# Fitting a minibinder to a VapC toxin

One leucine on this target, a VapC family toxin from Streptomycetaceae, offers a binder both a greasy side chain to lean on and a backbone to hydrogen-bond with. A 77-residue minibinder starts out using both.

Target: MTERPFLLDASAVLAWAYDEIGGKDIGDLLSRSVITDVNLAEVISTAMRLEIRNPEQLAEDLVAAGLEVIPAQFAPVRLAELVRLPKIHFTGDNGEPQRAELSLGDAICIATGEQLGEAVVITGERGWKEFHDRGDLRVVIQLFR

Starting binder: DDDFDFDDNLDDEFLLYVALFAYLKATGQLEEYKETGKFYFNGRQYSIEPPSEEMMEQAEKMVDFLDRLARRFRRRR

A model of the two together, with the target as the first chain:
Amino acid sequence: MTERPFLLDASAVLAWAYDEIGGKDIGDLLSRSVITDVNLAEVISTAMRLEIRNPEQLAEDLVAAGLEVIPAQFAPVRLAELVRLPKIHFTGDNGEPQRAELSLGDAICIATGEQLGEAVVITGERGWKEFHDRGDLRVVIQLFR
Amino acid sequence: DDDFDFDDNLDDEFLLYVALFAYLKATGQLEEYKETGKFYFNGRQYSIEPPSEEMMEQAEKMVDFLDRLARRFRRRR
């Protein structure tokens, strides 16, 4: 078992940072988690767009809380496969139609998790579970909400 | 007030160059890439046109910041 089994995506970190549903559970995981440098950049960019806190201070607070930043790791061909996955239409928890689609940041997080080998990817994006259930992903996806 | 609003495509482009610049910096290729648009990965040479000067500056600043954060953690406590 690894010391840091959890790989967080941007949505997980943002849920903690902005006190969204499930975000407190993410806070409990930070010292046992990693995030890629690219996905942390995504968190910072999102925080800048939202104009809510000093985004650099947010990143420092995450590291002070124990989150480890690692380099993104992926084979370029695998990243291209993930970005090109056909979208999935599914019914959300509230009965509303939803679609699953991976951004570049999403694909980088997933590809890194696959490369690490034993990571559990923690996300709030229900759509990643749909890709996983279709057999497109090679890493465990765990929703935090 | 959407002055700083990025659409999904712009975010993807920025993150692409953050990822690329992080790799190039770690392998000592960043300055040469800025001049030639070329770099090596797994022993093969690739060519990707360098981005605008604005994008280059933003991506490099982000990578430098992330490196500073990662260095704090990597120092043994």
């Amino acid at each position: 078992m690894t010391e840091r089994p959890f790989l967080l995506d941007a949505s997980a970190v943002l849920a903690w940072a902005y006190d969204e549903i499930g975000g407190k559970d993410i806070g409990d995981l930070l010292s046992r988690s990693v995030i890629t440098d690219v996905n942390l950049a995504e968190v910072i960019s999102t925080a800048m767009r939202l104009e809510i806190r000093n985004p650099e201070q947010l990143a420092e607070d995450l590291v002070a809380a124990g989150l480890e930043v690692i380099p993104a790791q992926f084979a370029p061909v695998r990243l291209a496969e993930l970005v090109r996955l056909p979208k999935i239409h599914f019914t959300g928890d509230n009965g509303e139609p939803q679609r699953a689609e991976l951004s570049l940041g999403d694909a980088i997080c997933i590809a890194t998790g696959e490369q690490l080998g034993e990571a559990v990817v923690i996300t709030g994006e229900r759509g990643w579970k749909e890709f996983h259930d279709r057999g497109d992903l090679r890493v465990v996806i765990q929703l935090f909400r | 007030d959407d002055d700083f609003d990025f659409d999904d495509n712009l975010d993807d482009e920025f993150l692409l160059y953050v990822a690329l610049f992080a790799y190039l910096k770690a392998t000592g290729q960043l300055e040469e890439y800025k001049e030639t648009g070329k770099f090596y990965f797994n022993g093969r040479q690739y060519s990707i046109e360098p981005p605008s000067e604005e994008m280059m500056e933003q991506a490099e600043k982000m990578v430098d910041f992330l490196d500073r954060l990662a260095r704090r953690f990597r120092r043994r406590r």

Structures and outcomes here are computed, not measured, with each mutation's effect inferred from how a model rates the interface. Mutations are always in the binder, and each variant is compared with the template, the best design so far.

## Helix 3 and the middle of helix 1

What does F6R+A22S+L69Y do, given that F6 has no steady contact, A22 grazes the target's D37, and L69 rests on its A59 and E60? It is predicted to be harmful. Each new residue keeps its predecessor's contacts, but the binder shifts. Tyrosine's bulk may be responsible, though no mutation is isolated.

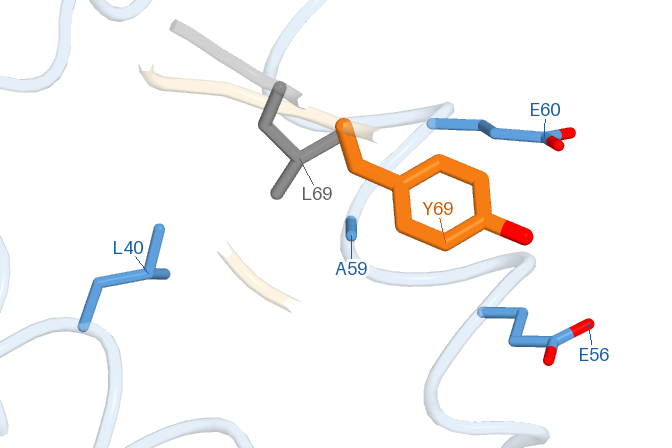
L69Y beside the target's L40, E56, A59 and E60, with the old side chain gray, the new one orange and target residues blue. These views use one predicted model apiece and draw its polar contacts as dashes; the text goes by what most predictions agree on, which may be fewer bonds.

How about F6L+A19G, where A19 only brushes the target's V38 and I108? The variant scores far below the template. G19 brushes V38 alone, and the binder moves, its strands gaining contacts around the target's F74 to P76. These changes do not explain so large a drop.

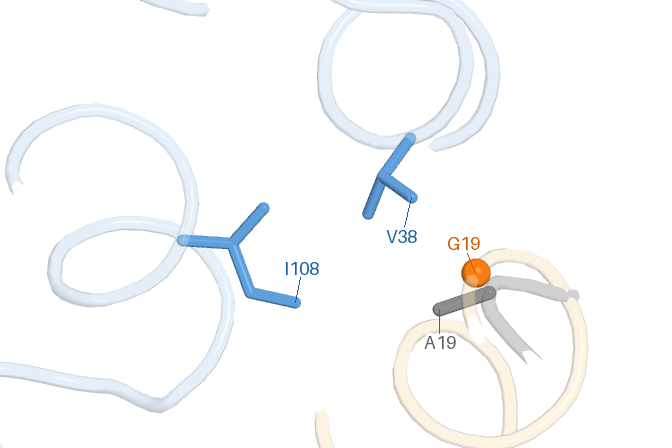
A19G near the target's V38 and I108.

F73 lies against the target's R4, V63 and E68, so what follows from F73I? The mutation is predicted to be damaging. Isoleucine keeps V63 and reaches the target's V69 but loses R4 and E68, suggesting that hydrophobicity alone is not enough here.

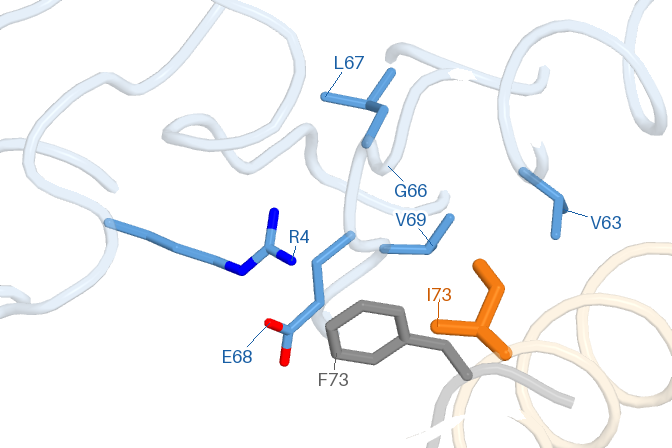
F73I among the target's R4, V63, E68 and V69.

What does L69M do over the target's A59 and E60? It is predicted to be very harmful. Methionine keeps both partners and adds the target's V63, so lost contacts are not the cause. Leucine's compact, branched shape may simply fit better.

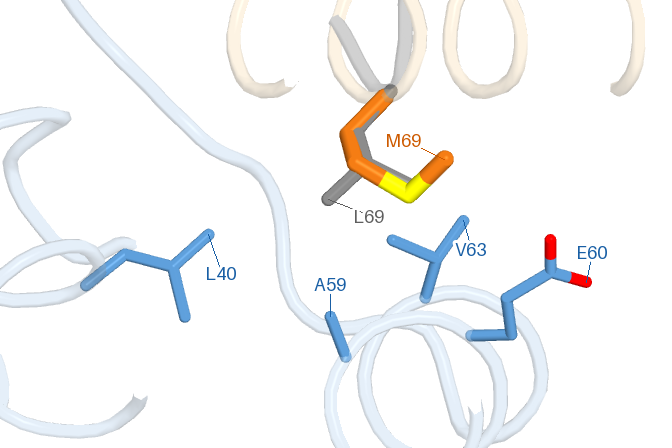
L69M with the target's L40, A59, E60 and V63.

L66 sits on the target's D37 and L40; how does L66H+F73H fare? It scores far below the template, and the model cannot place the binder with confidence. A polar ring may be unwelcome against L40, but either histidine could contribute.

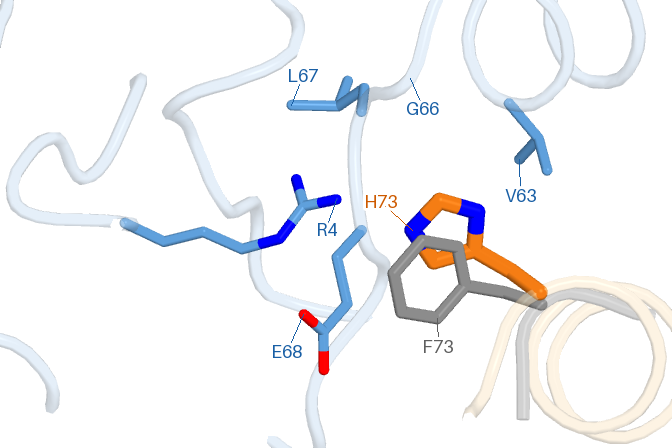
F73H near the target's R4, V63 and E68.

## Around the target's L104, E60 and D37

D12 leans on the target's L104 and hydrogen-bonds to its backbone, while R72 forms a salt bridge with its E60. What happens with D12E+R72K, which keeps both charges? The pair is predicted to be harmful. Both bonds survive, although E12 now lies against the target's S103. Side-chain length and shape probably matter at one or both positions.

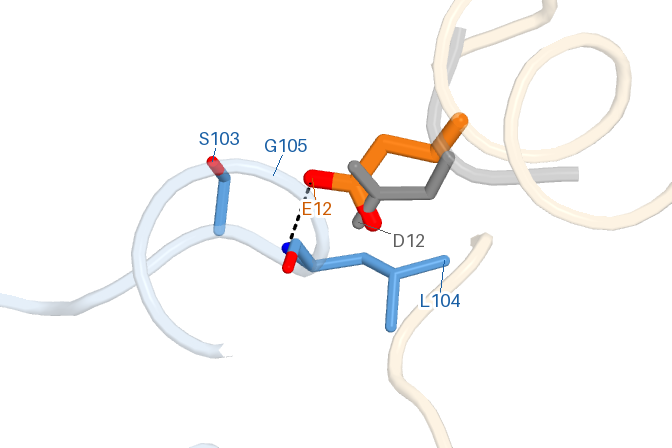
D12E beside the target's S103, L104 and G105.

What comes of A22I, where alanine hardly reaches the target's D37? It is predicted to be helpful and becomes the template. Isoleucine settles against D37, apparently filling space that alanine left empty.

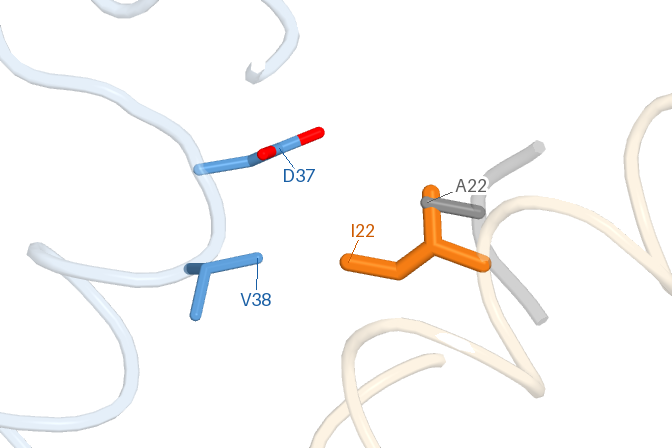
A22I next to the target's D37 and V38.

With I22 on the target's D37 and R72 paired with its E60, how does I22M+R72Y compare? It is predicted to be severely damaging. M22 still meets D37, but Y72 finds no steady partner, the binder shifts, and its L16 leaves the target's L104. The lost salt bridge is a plausible cause.

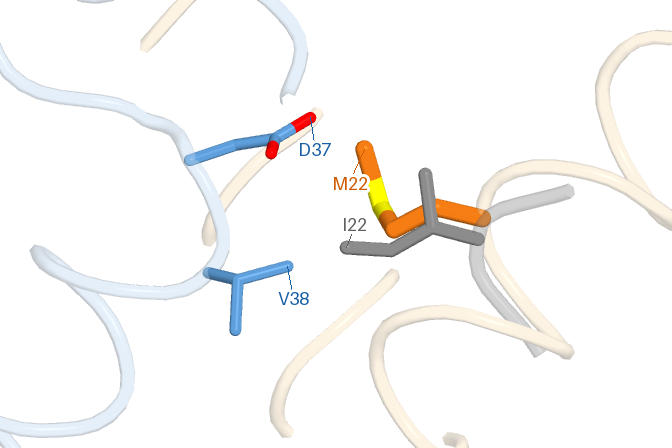
I22M next to the target's D37 and V38.

## The hydrophobic face and strand 1

L15 nestles among the target's V38, A41 and E42, F41 covers its P76, and L69 touches its A59. Where does L15F+F41Y+L69I land? It scores far below the template, with no reliable binding arrangement. Phenylalanine may crowd position 15, and beta-branched isoleucine may distort the fit at 69, but the effects cannot be separated.

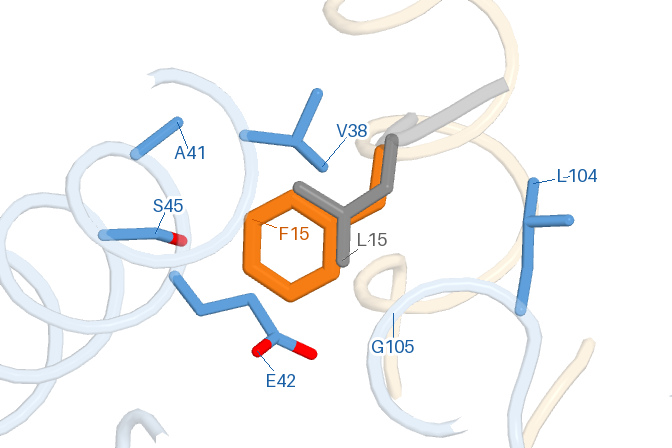
L15F amid the target's V38, A41, E42 and L104.

What about F41V+L69M, at those same contacts with the target's P76 and A59? This is predicted to be harmful. M69 again adds the target's V63, while V41 loses P76 and the binder's L16 loses L104. Valine seems too short to replace a ring against proline, though L69M was already costly alone.

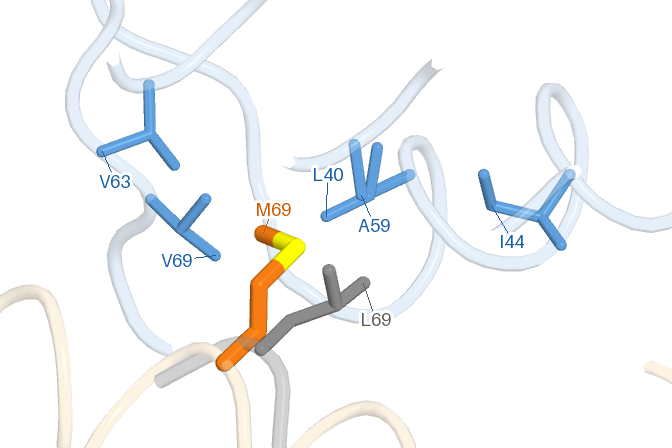
L69M with the target's L40, A59 and V63.

F65 rests on the target's I44, and I22 on its D37; what does I22M+F65Y bring? It is predicted to be strongly damaging, leaving the binder's position uncertain. Burying a hydroxyl near I44 could be expensive, although M22 may share the blame.

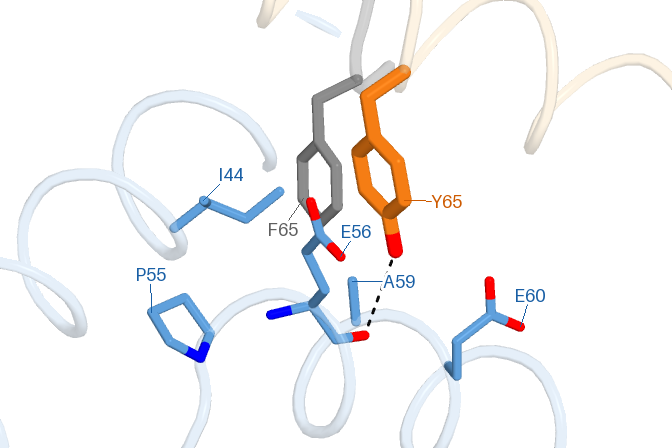
F65Y near the target's I44, E56 and A59.

How does L66F+F73Y turn out, with L66 on the target's L40 and F73 on its V63 and V69? The variant falls far below the template and yields no dependable complex. Both side chains grow, so crowding under helix 3 is a reasonable guess.

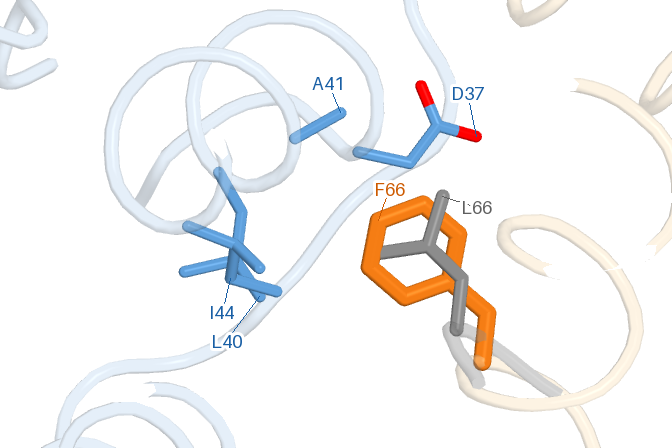
L66F by the target's D37, L40, A41 and I44.

And F41Y+F73S, which replaces the ring on the target's P76 and the ring on its V63 and V69? It is predicted to be advantageous, and both mutations enter the template. Y41 keeps P76. S73 touches the target's V63 and E68 and hydrogen-bonds to the backbone of V69, on which the binder's A70 now rests. A small polar residue may suit this strand edge, whose backbone offers bonding partners, but Y41 could also contribute.

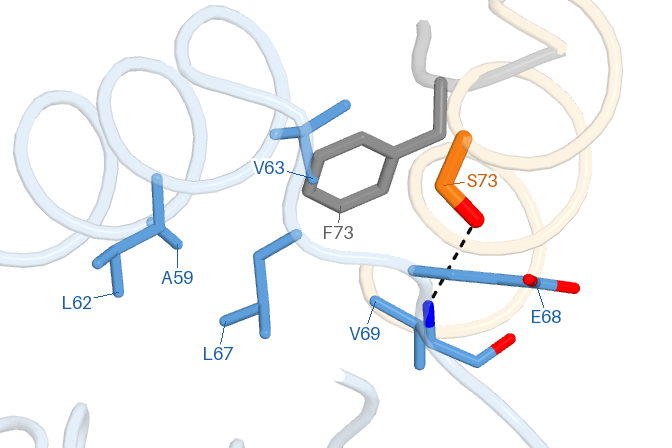
F73S beside the target's V63, E68 and V69.

## The N-terminal loop and both helices

D8 has no steady partner, A19 skims the target's V38 and I108, and I22 lies on its D37. What does D8L+A19G+I22S do? It scores above the template and replaces it. L8 packs against the target's S45 and M48, S22 hydrogen-bonds to D37, and the binder's L16, L20 and Y23 gather on the target's F74, which G19 brushes. The added hydrophobic burial probably helps. G19 and S22 each appeared earlier in a lower-scoring variant, so their value may depend on context.

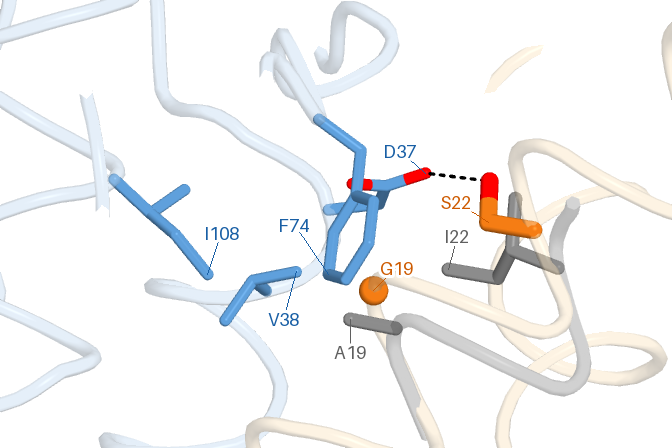
I22S and A19G with the target's D37, V38, F74 and I108.

F4 now covers the target's I44, M48, P55 and E56, R72 pairs with its E60, and S73 bonds to its V69. What is the effect of F4A+R72Q+S73A? It is predicted to be damaging. A4 loses steady contact, while Q72 and A73 merely graze the target. A hydrophobic patch, a salt bridge and a hydrogen bond go together, and any could account for the decline.

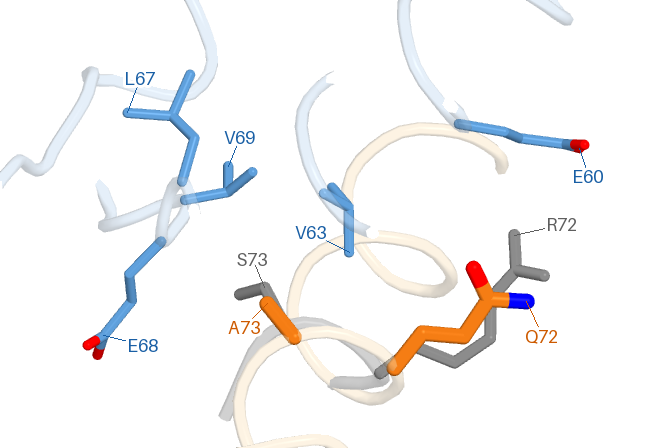
S73A and R72Q near the target's E60, V63, E68 and V69.

What of G19I+S22M+L69F, when G19 brushes the target's V38 and F74, S22 bonds to its D37, and L69 spans its A59, E60 and V63? The trio is predicted to be very harmful. I19 presses on V38, M22 touches D37 without the bond, and F69 trades V63 for E56. The binder shifts, taking L15 off the target's A41, and L16 and L20 off its F74. The extra bulk seems to pry helix 1 away.

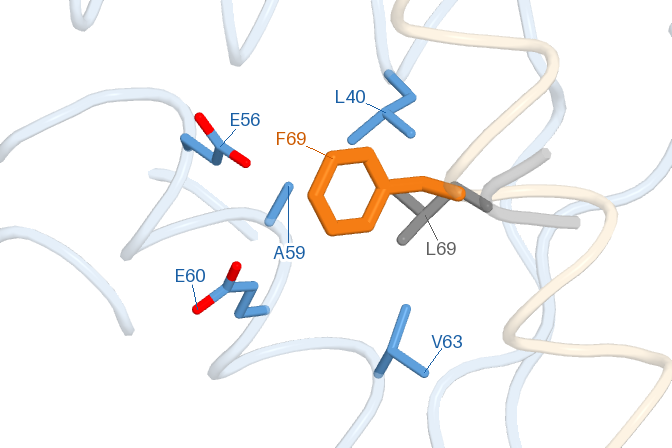
L69F with the target's E56, A59, E60 and V63.

## What the target asks for

The best design carries D8L+A19G+A22S+F41Y+F73S. It scores far above the start, and its interface is predicted with confidence.

Final binder: DDDFDFDLNLDDEFLLYVGLFSYLKATGQLEEYKETGKFYYNGRQYSIEPPSEEMMEQAEKMVDFLDRLARRSRRRR

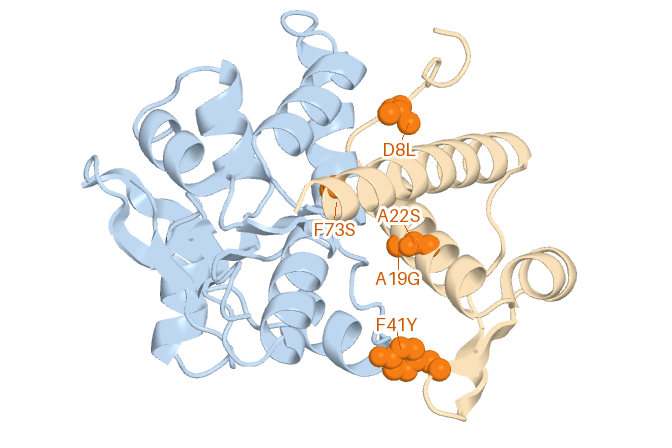
The final complex, with the target pale blue, the binder pale orange and side chains that differ from the start as orange spheres.

The predictions favor a broad hydrophobic face. The binder's L15, M62, F65, L66 and L69 follow the target's helical surface from D37 to V63, while F4 and L8 cover its M48. The target's F74 takes L16, L20 and Y23, and its P76 suits an aromatic ring at binder position 41.

Polar contacts are favored at specific spots: aspartate at 12 for the target's L104 backbone, arginine at 72 for its E60, and serines at 22 and 73 for its D37 and V69 backbone. Isoleucine at 22 also improves on alanine.

The predictions discourage replacing L69, since every substitute appears in a lower-scoring variant. They also caution against rings at 15 and 66, tyrosine at 65, methionine at 22 and losing the charge at 72, although these were tested only in combinations.